# Fitting an antibody to a GK1464-like domain

The surface this binder covers is largely helical, mixing charged and hydrophobic side chains, with loops and strands alongside. It belongs to a GK1464-like domain-containing protein from Pontibacillus.

Target sequence: MEYISVETILNDFKESLSVLIKQYNLAEASIYEEEGEGDTYYIGYTVLKGGKTYHIHMPFEKNDEDHLALGKPEWTIQAEEGEYKGYESLDQVFEKINEMNE

Starting antibody Fv: VH: QVQLVQSGAEVRKPGASTKVSCKASGYTSTAYSLHWVRQAPGQGLEWMGIIRPINDETTYAQKLQGRVTMTRDTSTSTVYMELSSLRSEDTAVYYCARDMFLDLPGVDIFDYWGQGTLVTVSS VL: QSVLTQPSSVSGTPGQRVTISCSGSSSNIGSNLVNWYQQLPGTAPKLLIYGDDARPSGVPDRFSGSKSGTSASLAISGLQSEDEADYYCAAVDDSDDTTVFGGGTKLTVL

All structures and binding effects here come from computation, not measurement. Residues are numbered sequentially along each chain, not by an antibody scheme. Each step mutates the parent, the best design so far.

## Step 1

Problem: Heavy-chain Leu104, in CDR-H3, rests against target Gln23, Tyr24 and Leu90. What does tyrosine in its place do?

Solution: Predicted binding is about the same, so the parent stays. Tyrosine keeps only the Tyr24 contact, suggesting that leucine's exact fit is not essential.

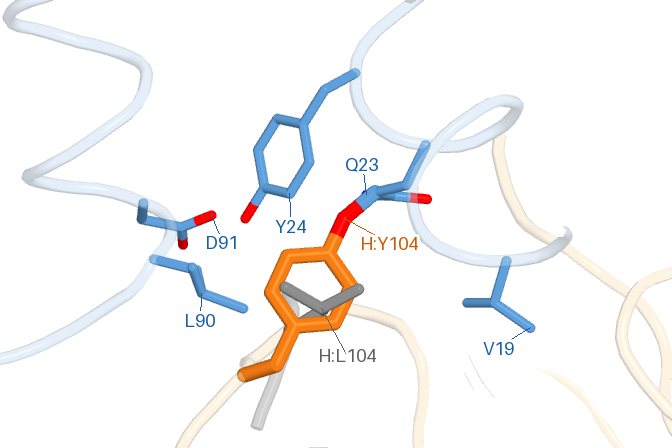
Tyrosine (orange) in place of heavy-chain Leu104 (gray), with target Gln23, Tyr24 and Leu90 (blue). In every panel, a dashed line is a polar contact in that particular model; a bond that most other predictions lack is treated as absent in the text.

## Step 2

Problem: Heavy-chain Thr30 grazes target Glu2 and Leu70, while heavy-chain Arg98 forms a salt bridge with target Asp12. What about alanine in place of Thr30 and leucine in place of Arg98?

Solution: The calculation has no preference, and neither mutation is kept. Neither new residue holds a target contact, but added light-chain packing may offset the lost bridge.

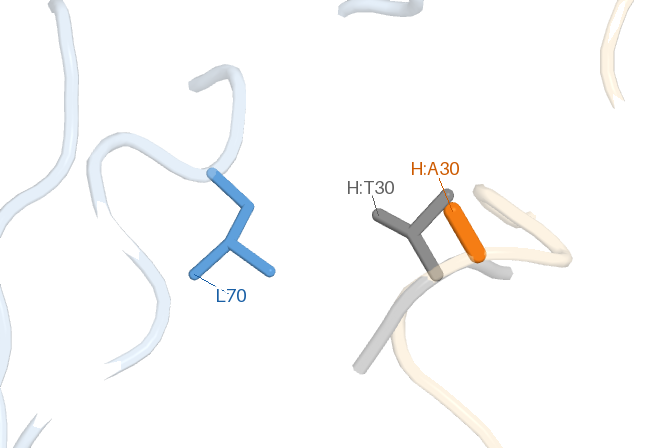
Alanine in place of heavy-chain Thr30, with target Leu70.

## Step 3

Problem: Heavy-chain Tyr27 brushes target Glu2 and Ile4, and heavy-chain Met100 lies against target Ser16. How do leucine in place of Tyr27 and tyrosine in place of Met100 fare?

Solution: Predicted binding holds level, and the parent stays. Leucine packs against Ile4 and tyrosine hydrogen-bonds to Ser16, perhaps balancing CDR-H3 contacts lost at target Leu20 and Gln23.

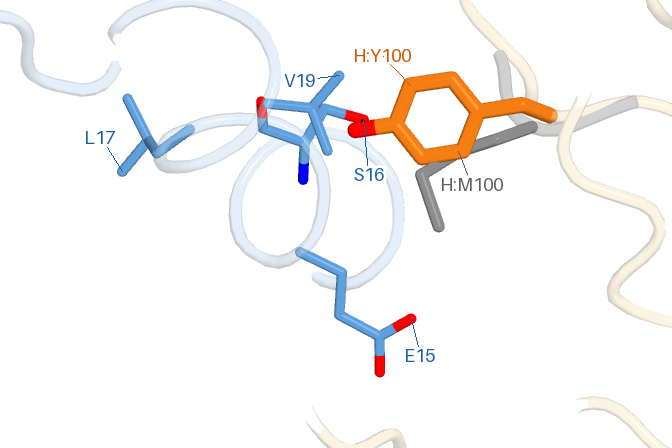
Tyrosine in place of heavy-chain Met100, with target Ser16.

## Step 4

Problem: What does serine in place of heavy-chain Met100 do beside target Ser16?

Solution: The prediction hardly moves, so methionine stays. Serine only skims Ser16 while the light chain gains packing, suggesting that bulk here is dispensable.

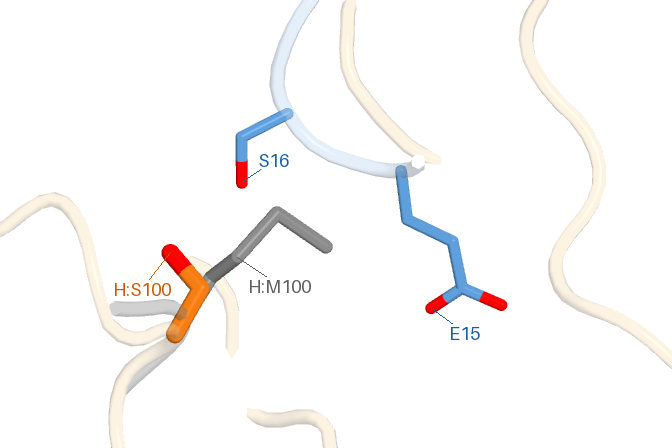
Serine in place of heavy-chain Met100, with target Glu15 and Ser16.

## Step 5

Problem: Heavy-chain Thr30, in CDR-H1, just reaches target Glu2 and Leu70. What happens with aspartate in its place?

Solution: Predicted binding is stronger, and this becomes the parent. Aspartate merely grazes Leu70, so the contacts do not explain the gain.

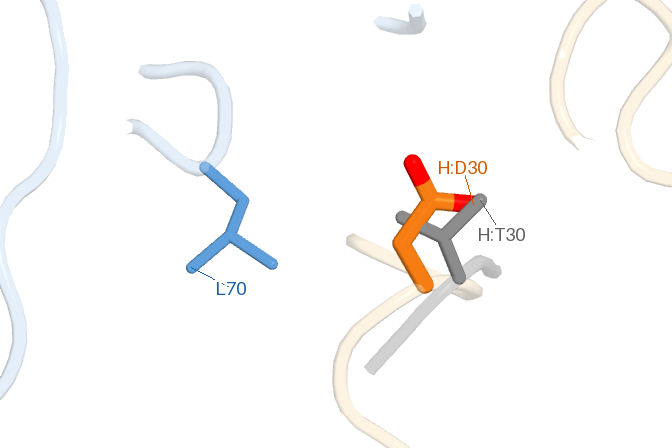
Aspartate in place of heavy-chain Thr30, with target Leu70.

## Step 6

Problem: Heavy-chain Arg98 pairs with target Asp12, while light-chain framework residue Tyr50 touches target Val19 and hydrogen-bonds to the target's Glu15 backbone. What about leucine in place of Arg98 and valine in place of Tyr50?

Solution: The calculation rates them level with the parent, which stays. Both polar links vanish, but new CDR-H3 packing against target Asp12 and Met58 may compensate.

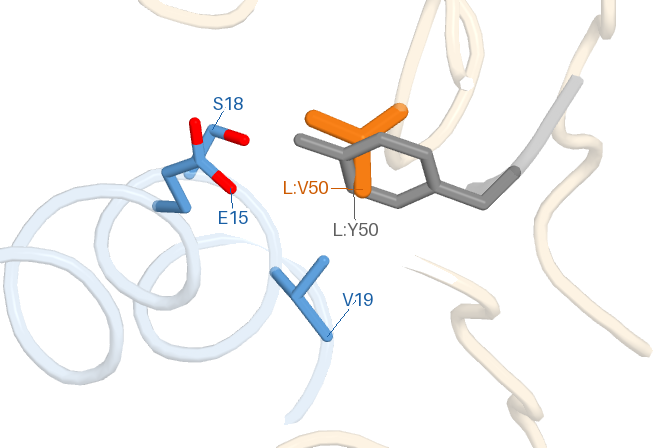
Valine in place of light-chain Tyr50, with target Glu15, Ser18 and Val19.

## Step 7

Problem: Heavy-chain Tyr32 hydrogen-bonds to target Asp12, and heavy-chain Asp103 skims target Ser89, Leu90 and Asp91. What does arginine in place of each do?

Solution: The variant is predicted to bind far worse and is dropped. Arg32 forms a salt bridge with Asp12, and Arg103 bonds to the target's Glu88 backbone. These plausible contacts leave the loss unexplained.

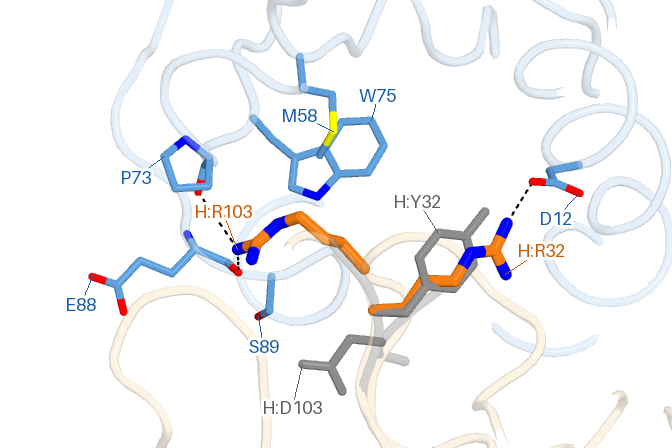
Arginines in place of heavy-chain Tyr32 and Asp103, with target Asp12 and Glu88, the parent overlaid on the new pose.

## Step 8

Problem: Heavy-chain Ile54, in CDR-H2, sits against target Pro73 and Glu88. How does valine in its place compare?

Solution: Predicted binding is essentially unchanged, and isoleucine stays. Valine reaches the same partners, so the extra carbon seems unimportant.

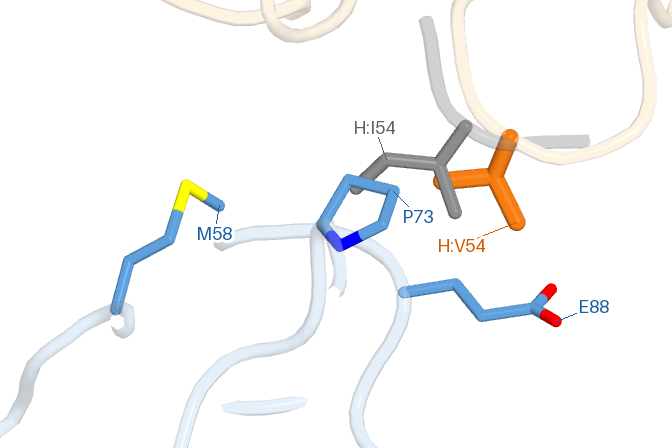
Valine in place of heavy-chain Ile54, with target Pro73 and Glu88.

## Step 9

Problem: Heavy-chain Tyr27 brushes target Glu2, Ile4 and Asp12, while heavy-chain Leu102 meets target Ser16 and Leu20. What about aspartate in place of Tyr27 and phenylalanine in place of Leu102?

Solution: The pair is favored by the calculation and carried forward. The pose shifts, breaking heavy-chain Arg98's salt bridge. Phe102 nestles among target Ile9, Phe13, Met58 and Leu70, and its backbone bonds to Asp12, while Asp27 has no lasting contact. The ring plausibly suits this hydrophobic patch, though neither mutation is tested alone.

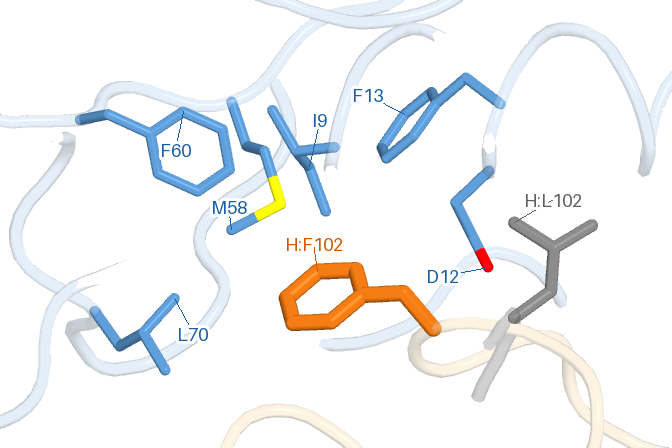
Phenylalanine in place of heavy-chain Leu102, with target Ile9, Phe13, Met58 and Leu70, the parent overlaid on the new pose.

## Step 10

Problem: Heavy-chain Tyr32 bonds to and lies against target Asp12, and heavy-chain Ile54 now touches target Leu70 and Gly71. What does phenylalanine in place of each do?

Solution: Predicted binding is similar, so the parent stays. Phe54 reaches a broader patch, including target Ile4, Ile9 and Phe60. Phe32 lacks the hydroxyl to bond with Asp12, and the effects may cancel.

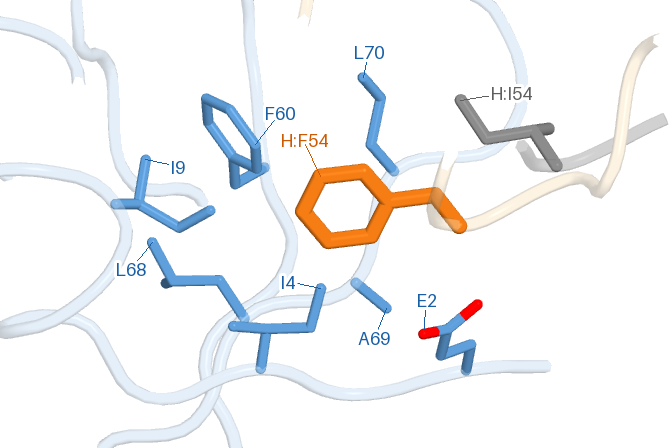
Phenylalanine in place of heavy-chain Ile54, with target Ile4, Ile9 and Phe60.

## Step 11

Problem: Heavy-chain Asp103 now grazes target Pro73 and Leu90. What happens with asparagine in its place?

Solution: This variant is predicted to bind better and becomes the parent. Asn103 packs against target Asp12 and Phe13, and its backbone hydrogen-bonds to Asp12. Removing the negative charge probably lets the loop approach that acidic residue.

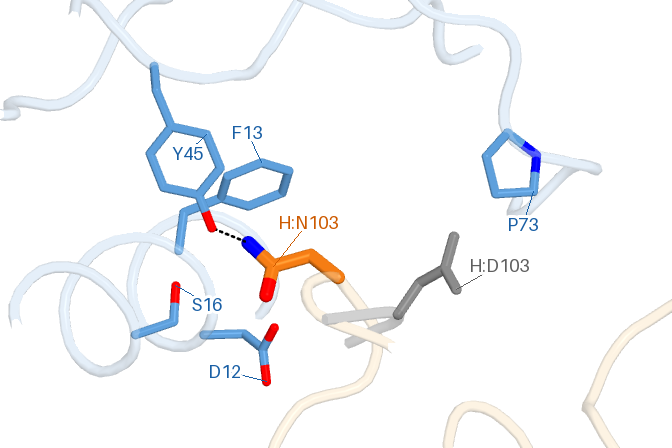
Asparagine in place of heavy-chain Asp103, with target Asp12 and Phe13.

## Step 12

Problem: Heavy-chain Gly106 has no regular target partner, while light-chain Leu33, in CDR-L1, leans on target Lys22 and Gln23. What about arginine in place of Gly106 and phenylalanine in place of Leu33?

Solution: The pair is disfavored by the calculation and dropped. Arginine bridges to target Asp91 and phenylalanine adds target Val19, but heavy-chain Phe102 loses its backbone bond to target Asp12, possibly a greater cost.

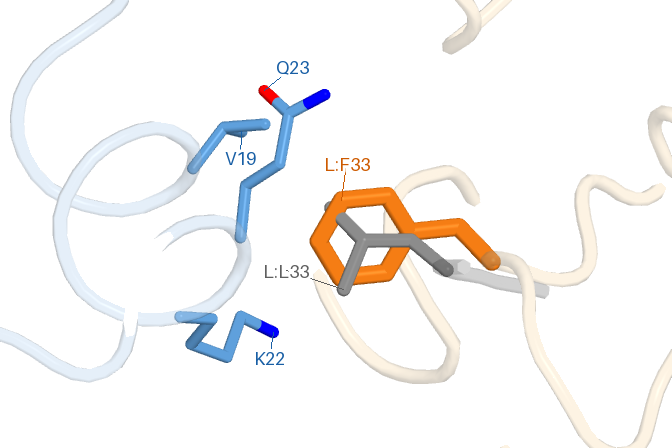
Phenylalanine in place of light-chain Leu33, with target Val19, Lys22 and Gln23.

## Step 13

Problem: Light-chain Ala54, in CDR-L2, just reaches target Lys22. How does aspartate in its place fare alongside arginine in place of the unengaged heavy-chain Gly106?

Solution: Predicted binding stays level, and neither is kept. Aspartate bonds to target Ser18 and Lys22, and arginine to target Asp91. These gains may offset lost CDR-H3 backbone bonds to target Asp12.

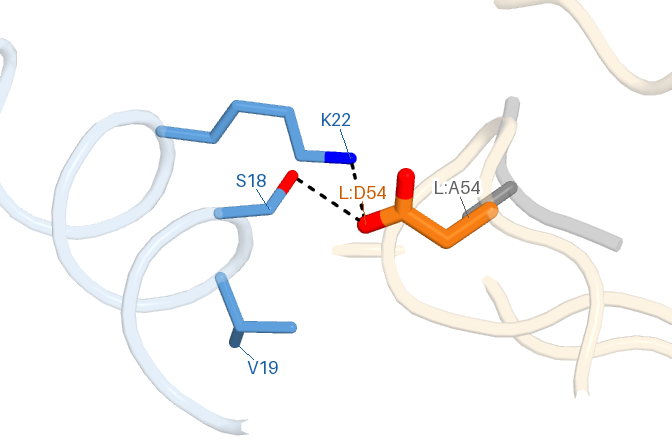
Aspartate in place of light-chain Ala54, with target Ser18 and Lys22.

## Step 14

Problem: What does arginine in place of heavy-chain Gly106, which lacks a stable contact, do alone?

Solution: Predicted binding is weaker, so glycine stays. Arginine finds no consistent partner this time, apparently leaving the loss of CDR-H3's backbone bonds to target Asp12 uncompensated.

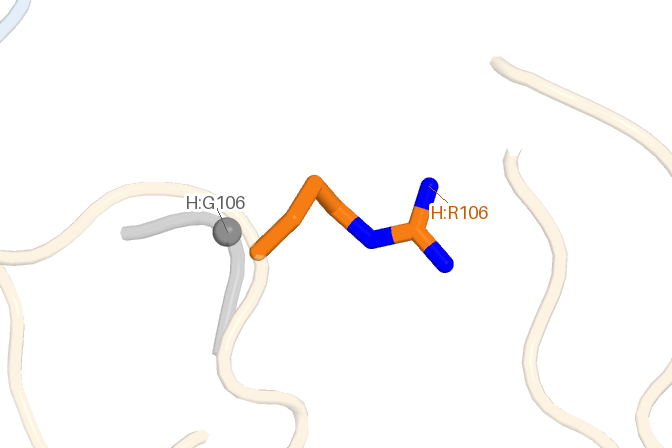
Arginine in place of heavy-chain Gly106, with no target residue near enough to draw.

## Step 15

Problem: Light-chain Leu33 rests on target Lys22 and Gln23. What happens with tyrosine in its place?

Solution: Tyrosine is strongly disfavored by the calculation and dropped. No reliable pose emerges, so crowding by the larger ring is only a guess.

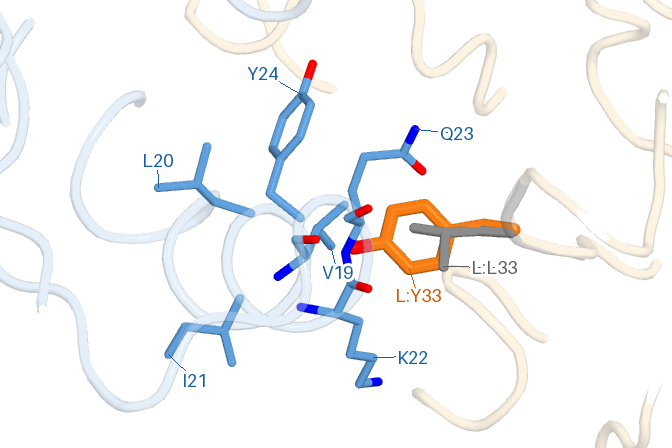
Tyrosine in place of light-chain Leu33, overlaid on the parent's pose, with target Lys22 and Gln23.

## Step 16

Problem: Light-chain Leu33 contacts target Lys22 and Gln23, and light-chain Ala54 brushes that lysine. What about phenylalanine in place of Leu33 and aspartate in place of Ala54?

Solution: The variant is predicted to bind worse, so the parent stays. The ring adds target Val19 and aspartate bonds to target Ser18 and Lys22. However, heavy-chain Asn103 releases target Asp12, which may matter more.

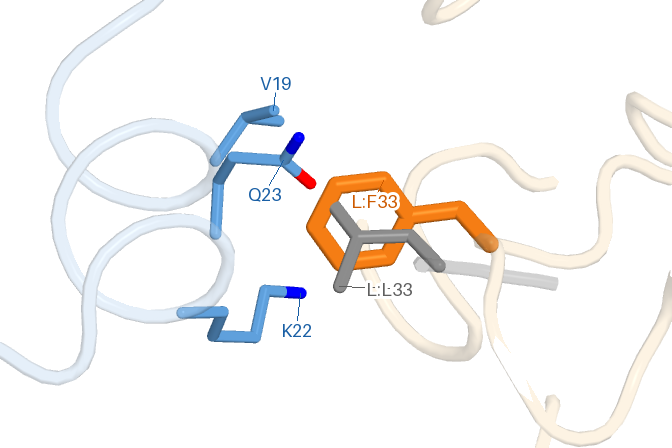
Phenylalanine in place of light-chain Leu33, beside target Val19, Lys22 and Gln23.

## Step 17

Problem: How does aspartate in place of light-chain Ala54, at the edge of target Lys22, fare alone?

Solution: Predicted binding is weaker, and alanine stays. The bonds to target Ser18 and Lys22 form again, while CDR-H3 loses contacts with target Asp12. That trade looks unfavorable, although step 13 tolerates similar losses with an additional salt bridge.

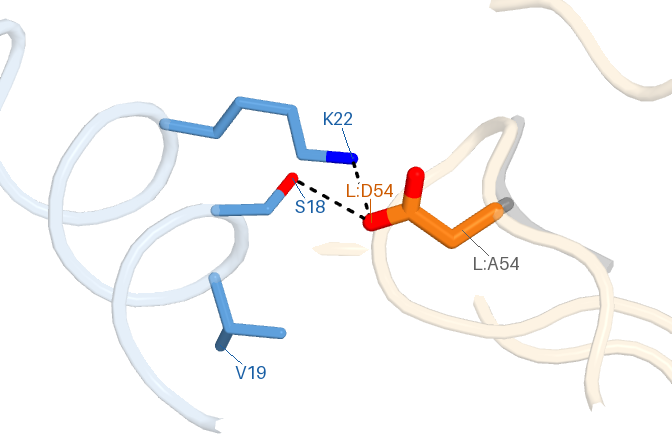
Aspartate in place of light-chain Ala54, beside target Ser18 and Lys22.

## Step 18

Problem: What does phenylalanine in place of light-chain Leu33, against target Lys22 and Gln23, do alone?

Solution: Predicted binding is far weaker, so leucine stays. The ring adds target Val19, but the pose shifts and heavy-chain Ile54 leaves target Leu70 and Gly71. Aromatic bulk here seems to disturb distant contacts.

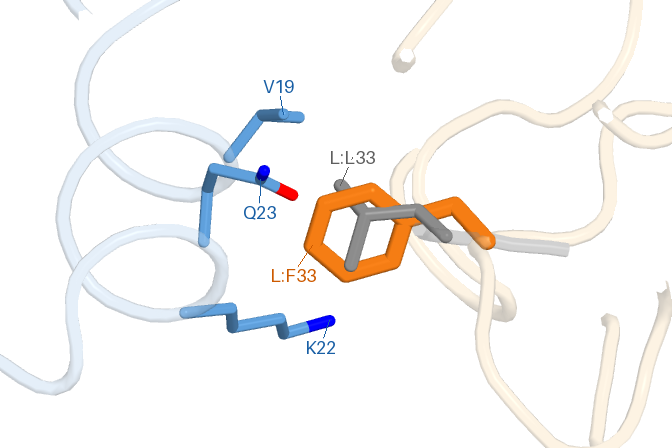
Phenylalanine in place of light-chain Leu33, near target Val19, Lys22 and Gln23.

## What this target wants

The best design carries four heavy-chain mutations: aspartate in place of both Tyr27 and Thr30, phenylalanine in place of Leu102, and asparagine in place of Asp103. It is predicted to bind far better than the start, with a confidently modelled interface.

Final sequence: VH: QVQLVQSGAEVRKPGASTKVSCKASGDTSDAYSLHWVRQAPGQGLEWMGIIRPINDETTYAQKLQGRVTMTRDTSTSTVYMELSSLRSEDTAVYYCARDMFFNLPGVDIFDYWGQGTLVTVSS VL: QSVLTQPSSVSGTPGQRVTISCSGSSSNIGSNLVNWYQQLPGTAPKLLIYGDDARPSGVPDRFSGSKSGTSASLAISGLQSEDEADYYCAAVDDSDDTTVFGGGTKLTVL

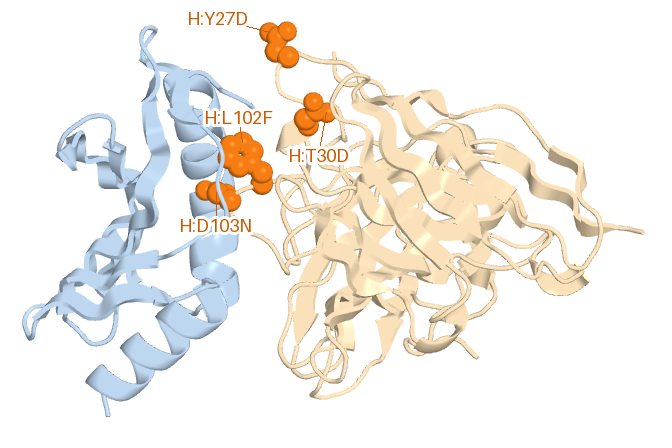
The final complex, with the target pale blue, the binder pale orange and mutated side chains as orange spheres.

The predictions favor a CDR-H3 lying closely along the target helix. On the heavy chain, that means aromatic Phe102 against target Ile9 and neutral Asn103 against target Phe13, both bonding through their backbones to target Asp12. Hydrophobic heavy-chain Phe101, Leu104, Val107 and Ile109 surround target Val19. Heavy-chain Asp30 is also favored, for unclear reasons.

On the light chain, Leu33, Gly51 and Asp53 engage target Lys22, while Asn32 bonds to target Gln23. The predictions argue against aromatic rings at light-chain position 33, paired arginines at heavy-chain positions 32 and 103, and lone charges at heavy-chain 106 or light-chain 54 that come at the expense of CDR-H3's contacts with target Asp12.